Mutating a nanobody against a Nonlabens sorting-domain protein

The target is a secretion system C-terminal sorting domain-containing protein from Nonlabens, possibly just one domain of it.

Target sequence: MKILILSFLLGVMGFSSNAIPLEQPTTVHFQLVQKPEKMTLLANPIKDGTLKLSFEHVRSESVNVVIINSLGKRVFESKRSLNNQTQVFDVSSLASGIYFLRVNTDQSNFVKKLIVQ

Its site lies mainly on strands, which supply hydrophobic I68, F100, L101, F110 and V111, polar N104 and N109, and basic R102, K112 and K113. Loops add G72 and R74.

Starting nanobody: QVQLQESGGGLVQAGGSLKLSCTASGLISSLDAMGWFRQIARKKREFVASIRLSDGSTNYLDSVKGRFIISRDDAKNTLYLQMNSLKPEDTAVYYCAATEVWLFIGDSGWYSYWGQGTQVTVSS

In silico complex, binder last:
Amino acid sequence: MKILILSFLLGVMGFSSNAIPLEQPTTVHFQLVQKPEKMTLLANPIKDGTLKLSFEHVRSESVNVVIINSLGKRVFESKRSLNNQTQVFDVSSLASGIYFLRVNTDQSNFVKKLIVQ
Amino acid sequence: QVQLQESGGGLVQAGGSLKLSCTASGLISSLDAMGWFRQIARKKREFVASIRLSDGSTNYLDSVKGRFIISRDDAKNTLYLQMNSLKPEDTAVYYCAATEVWLFIGDSGWYSYWGQGTQVTVSS
């Protein structure tokens, strides 16, 4: 976040060691930097009727999984507790074609084109 | 992974113009669309404009239509938002966003990649 630093403090390079209460007008609130949440779609195209998702650094207890067909209709929806890093869903009811996968956590949206064969 | 970096925000008087930029890097060949959202504190992000990467189709929030122009430079992997005739109500943090799926142009839940935001302030 370089915007806040640039606009206020060049003139306070005054050489008093305590001249810069930098935290007040230009406080950069460095939140603890956490690694971004990540989802990997482990197989695409899907050839065995199973959707396999791997999650890293996800802080939510569950995820919501939605699949939409090419006509915009929801054809699969599931909420899954994240009790391990890999989640497997039975999507064998889906016909061959192009679909759109949305997986939401509390903090992130993961959106992928899904190909079913 | 796709990374988005916005620039071009600032302070401008009403009636003025700004041009926002958003540079995309990483695995950008998977992207289907890019767009701009804006946020006034604690409100949901509001859709502003989008462009479909395959054919250049655009969509705009009604209140910015005719004043804002979304465009991109494929050679630089850069998305632009030209903002003209700015009004105080355009004051917001503007976010660049990208998605692999162009389905719901106004729904931020269908955009996976986001920049850090750039502040636009329009004084009266």

Residues are numbered sequentially along each chain, not by an antibody scheme. The binder meets the site through its CDR3 loop, where all mutations lie unless noted. Each trial is compared with the parent, the best design so far. All structures and binding effects described here are computed, not measured.

Trial 1. If T99E and L103W are engineered into this binder, the target is predicted to find it a much looser partner. In the parent, binder T99 grazes target V111 and binder L103 rests against target F100. The variant cannot be placed reliably. Either larger side chain might crowd this hydrophobic surface, and the starting design remains the parent.

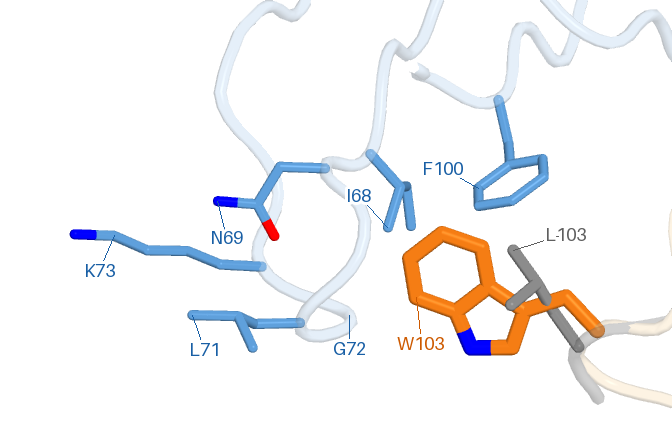
L103W overlaid on the parent's pose near target I68, G72 and F100, with the old side chain gray, the new one orange and target residues blue. Here and below, any dashes link polar atoms that lie close in one sampled model; the text goes by what most predictions agree on, which may be fewer bonds.

Trial 2. The T99Y, S108G form is predicted to grip the target far less tightly. Binder T99 lies at the edge of target V111, and binder S108 makes a backbone hydrogen bond with target N109. With no dependable model of the variant, tyrosine's bulk and glycine's flexibility are both possible causes. Neither mutation is kept.

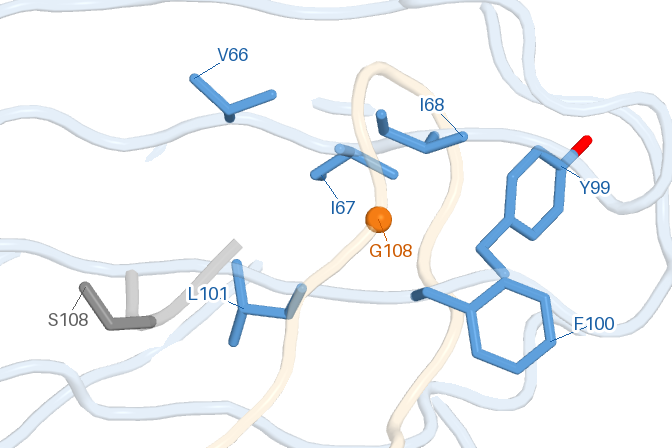
S108G overlaid on the parent's pose, with target I68, F100 and L101.

Trial 3. Predicted binding under S108G and W110Y is severely impaired. Binder W110 spans target I68, R102 and V111, a patch that tyrosine's smaller ring may cover poorly. The variant's position is uncertain, however, and glycine could again unsettle the backbone that bonds to target N109. The parent stands.

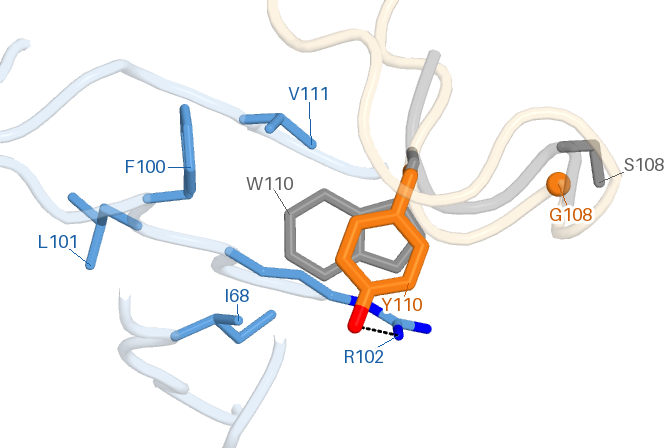
W110Y and S108G, with target I68, F100, R102 and V111.

Trial 4. With V101I and G109R, the target is expected to find the binder a tighter partner. Binder I101 keeps valine's contacts with target F100, V111 and K112 and also reaches K113. Where glycine only skimmed the surface, binder R109 lies against target R102 and forms a backbone hydrogen bond with target N104. The added contact plausibly outweighs repulsion from target R74 and R102. Both mutations carry forward.

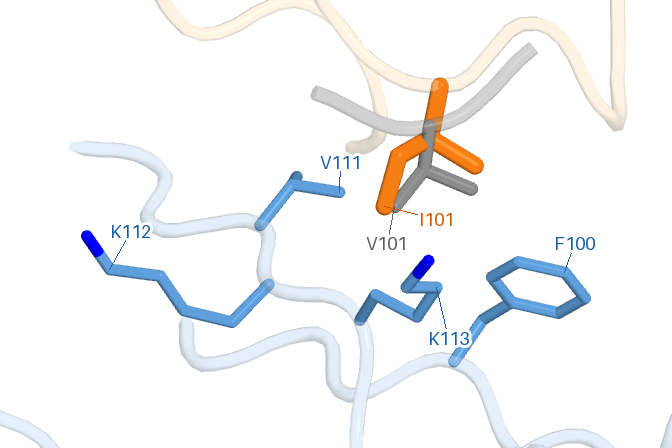
V101I, with target F100, V111, K112 and K113.

Trial 5. The D107L, Y111I form grips the target far less tightly in the prediction and is discarded. Binder D107 just reaches target R102, and binder Y111 has a backbone hydrogen bond with target N109. The variant has no reliable pose. Isoleucine still offers a backbone, but replacing the ring may change how that backbone is held.

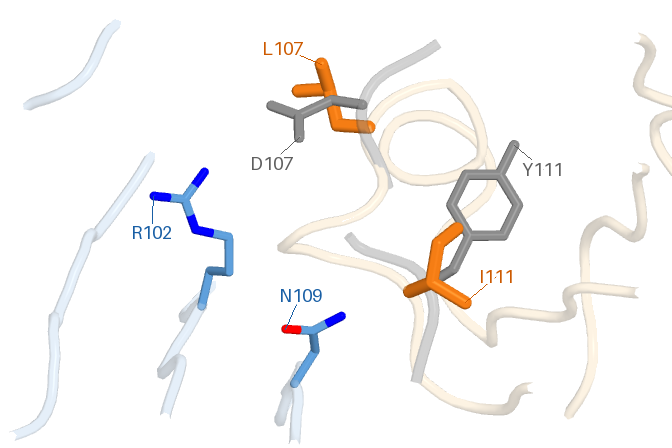
D107L and Y111I overlaid on the parent's pose, with target R102 and N109.

Trial 6. Computed binding under R52S, in CDR2, and I105P is greatly improved. Neither binder position touches the target consistently before or after, so direct contacts do not explain the result. The pose does shift, perhaps because proline restricts CDR3 or serine alters its surroundings. This variant becomes the parent.

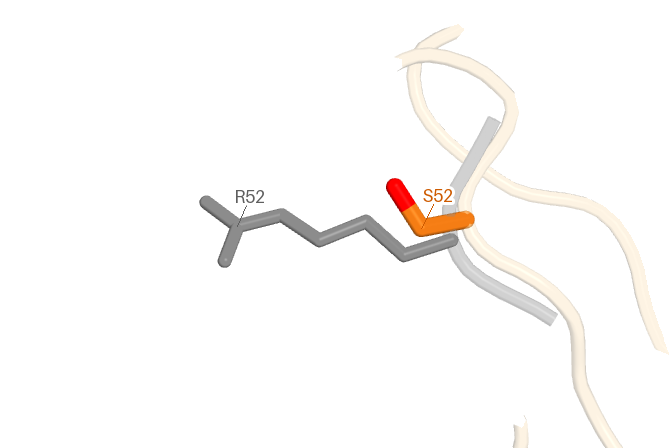
R52S, with no target residue close enough to be drawn.

Trial 7. If F104T and S112L are introduced, the target is predicted to find a much looser partner. Binder F104 brushes target G72, while binder S112 hydrogen-bonds to the backbone of target N109. Leucine has no hydroxyl for such a bond, which may matter, but the variant cannot be positioned with confidence. Both mutations are dropped.

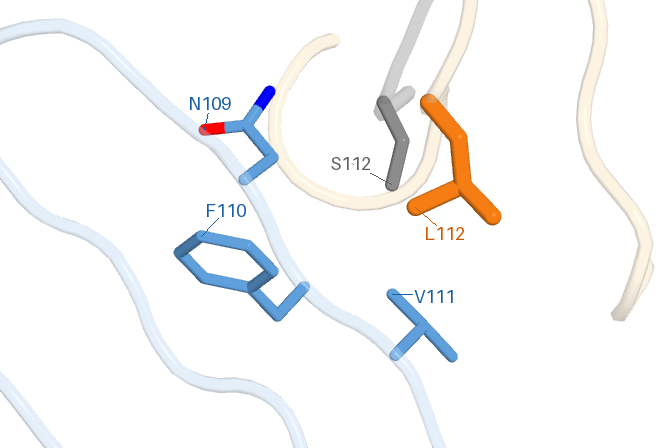
S112L, with target N109, F110 and V111.

Trial 8. The G106E, S108P form is predicted to grip the target about as tightly as the parent, which is retained. Binder position 106 makes no lasting contact as either residue. Binder P108 keeps serine's backbone hydrogen bond with target N109, suggesting that the hydroxyl is dispensable. Proline lacks an amide hydrogen, but its carbonyl can still accept a bond.

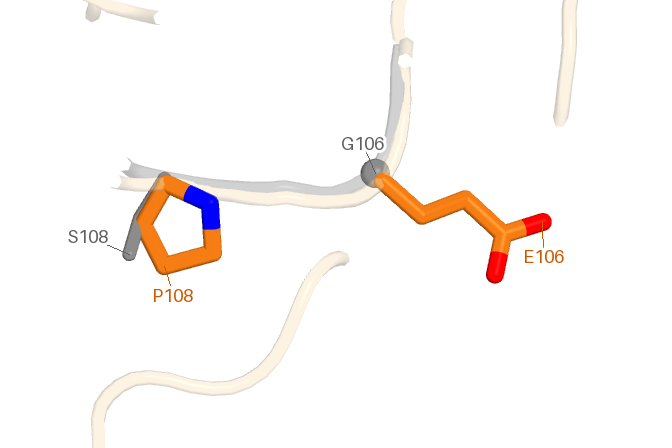
S108P and G106E, with no target residue near enough to show.

Trial 9. Modelled binding under I101Q and Y111T is severely impaired, so the parent stays. Binder I101 nestles against target F100, V111 and K112, a largely nonpolar surface that probably suits glutamine poorly. Binder Y111, whose backbone bonds to target N109, also loses its ring. No trustworthy pose emerges to help separate these effects.

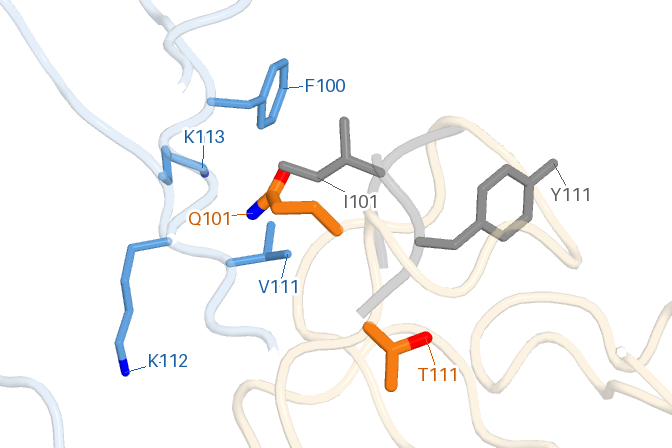
I101Q and Y111T, with target F100, V111, K112 and K113.

Trial 10. Given Y111H and S112K, the binder is expected to be a far looser partner, and the pair is rejected. Both original residues hydrogen-bond with target N109, whereas the variant's contacts are uncertain. Histidine may be a poor substitute for tyrosine, or a long lysine may not fit where serine approaches the target backbone.

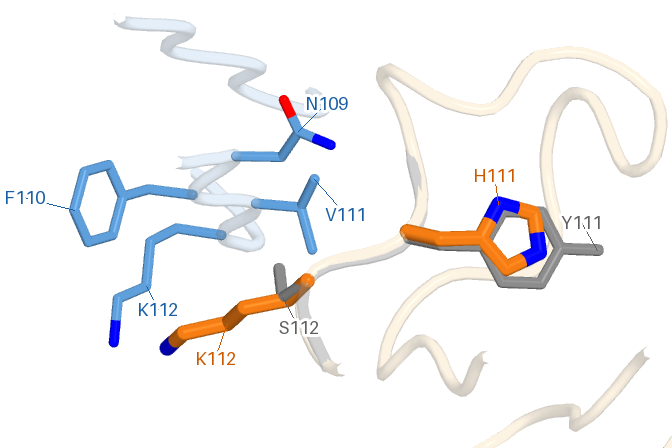
S112K and Y111H overlaid on the parent's pose, with target N109, F110, V111 and K112.

Trial 11. The I101V, R109E form is predicted to grip the target less tightly. Binder E109 turns repulsion from target R102 into a salt bridge, keeping the packing there and the backbone bond to target N104. Binder E100 also gains a salt bridge, with target K112. However, the pose shifts and binder V101 loses contact with target K112. Better charge pairing alone seems insufficient, and the parent remains.

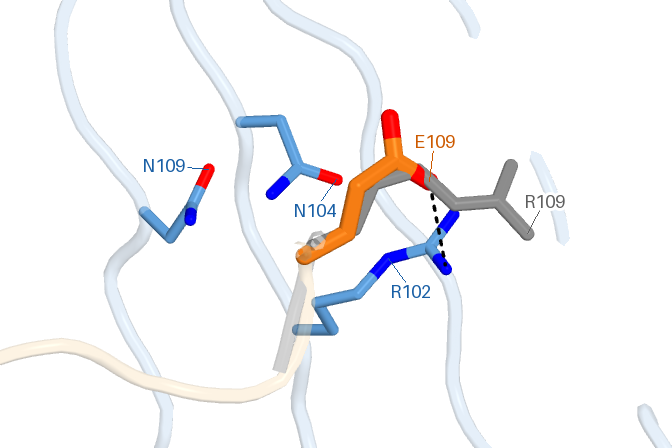
R109E, with target R102, N104 and N109.

Trial 12. Predicted binding under L103Y and S108H is impaired. Like leucine, binder Y103 contacts target F100, and it adds packing on target G72 and hydrogen bonds to the backbone of target S70 and G72. Binder H108 preserves the backbone bond with target N109, and binder F104 now meets target I68. These added contacts leave the decline unexplained. Neither mutation is adopted.

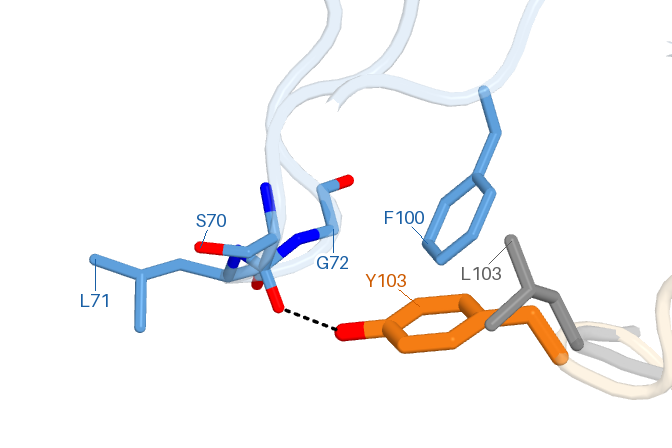
L103Y, with target S70, L71, G72 and F100.

Trial 13. If E100H and L103F are built in, the target is predicted to find a much looser partner. Binder position 100 loses its light touch on target V111. Binder F103 reaches target I68 and G72 as well as F100, but binder W110 loses its own contact with target F100. The new ring may compete with tryptophan, or the lost negative charge may matter on this basic surface. The parent is unchanged.

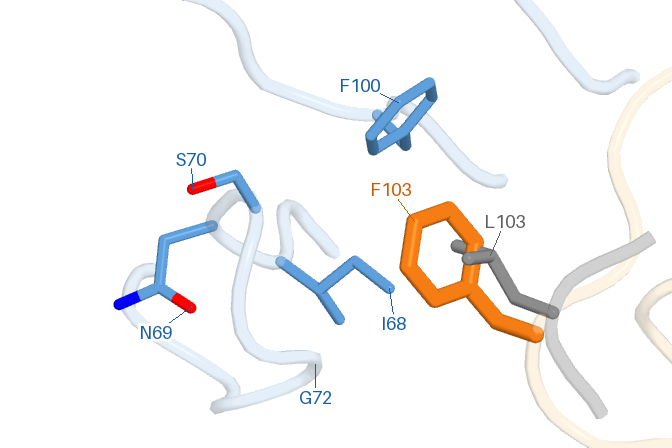
L103F, with target I68, G72 and F100.

Trial 14. The F104M, Y111L form is expected to grip the target far less tightly and is set aside. Binder F104 skims target G72 and binder Y111 bonds through its backbone to target N109; the variant has no credible placement. Every replacement of Y111 so far accompanies a large predicted loss, suggesting a structural role, though none is tested alone.

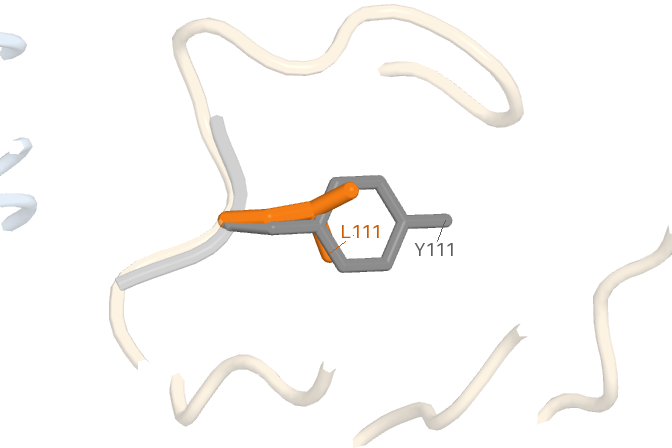
Y111L overlaid on the parent's pose, with no target residue in drawing range.

Trial 15. Computed binding under W102Y and S108P is improved, and both carry forward. Binder position 102 has no consistent target contact with either ring, and P108 retains the backbone bond to target N109, so contacts offer no explanation. Since S108P makes little difference alongside G106E in trial 8, W102Y may contribute through loop shape, but neither mutation is isolated.

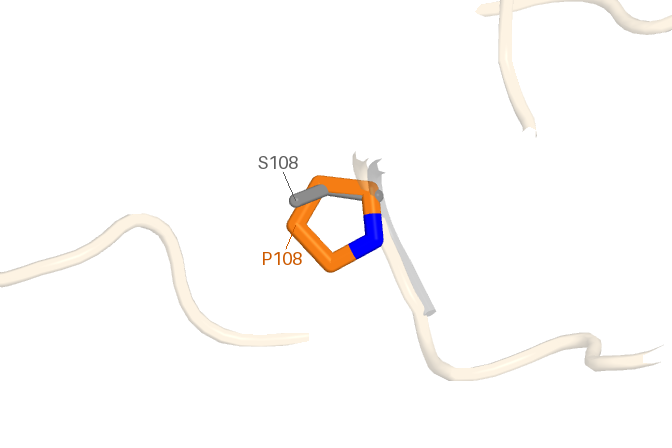
S108P, with the parent overlaid on the variant's pose and no target residue close enough to draw.

Trial 16. With E100L and D107E, the target is predicted to find a far looser partner. Binder L100 grazes target V111 as glutamate does, E107 loses aspartate's slight contact with target R102, and binder R109 gains packing on target N104. These small changes hardly explain the loss, although removing the acid at binder position 100, as in trial 13, may weaken attraction to the basic site. The parent is kept.

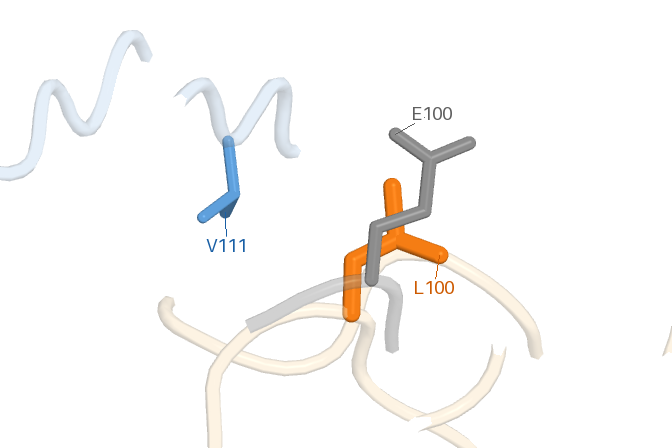
E100L, with target V111.

Trial 17. The I101V, R109K form is predicted to grip the target less tightly and is not adopted. Binder V101 contacts the same target residues as isoleucine. Binder K109 keeps the packing on target R102 and the backbone bond to N104, without arginine's close approach to like charges. Binder E100 gains a salt bridge with target K112, and binder S112 a hydrogen bond to the backbone of target V111. As in trial 11, the smaller valine or the missing arginine may cost more than these gains repay.

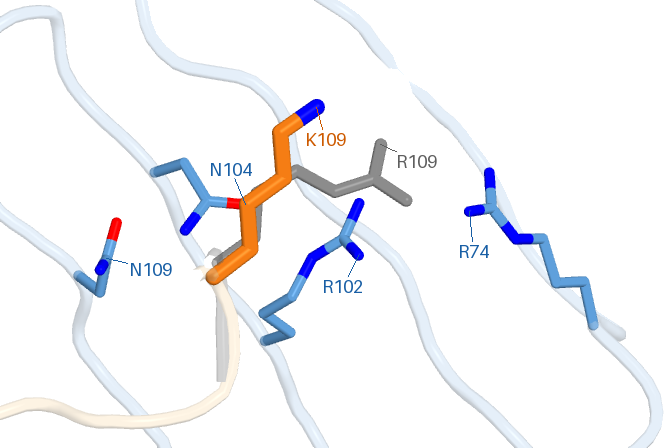
R109K, with target R74, R102, N104 and N109.

The best design comes from trial 15 and carries R52S, V101I, W102Y, I105P, S108P and G109R. Its interface is modelled with confidence, and it is predicted to bind far better than the starting nanobody.

Final sequence: QVQLQESGGGLVQAGGSLKLSCTASGLISSLDAMGWFRQIARKKREFVASISLSDGSTNYLDSVKGRFIISRDDAKNTLYLQMNSLKPEDTAVYYCAATEIYLFPGDPRWYSYWGQGTQVTVSS

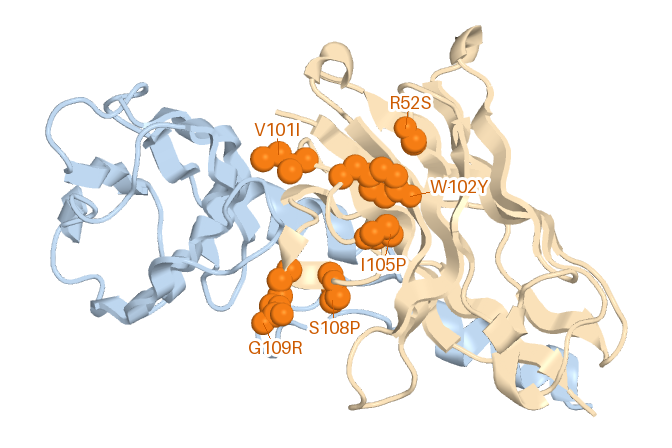
The final complex, with the target pale blue, the binder pale orange and side chains that differ from the start as orange spheres.

Against this target, the predictions favor hydrophobic coverage of the strands: binder I101 on target F100, V111 and K112, L103 on target F100, and the broad ring of W110 across target I68, F100, L101, R102 and V111. They favor hydrogen bonds to target N109 from binder P108, Y111 and the small, polar S112. Binder R109, lying on target R102 and bonding to N104, is favored together with I101 despite nearby positive charge. Binder S52, P105 and Y102 also belong to favored pairs, although they make no lasting contact.

Because mutations come in pairs, the warnings are provisional. The predictions disfavor larger residues at binder positions 99 and 112, aromatics at 103, glycine at 108, smaller or polar residues at 101, and replacement of E100, F104, D107, W110 or Y111. They favor preserving the loop's fit to the strands over simply adding salt bridges or hydrogen bonds.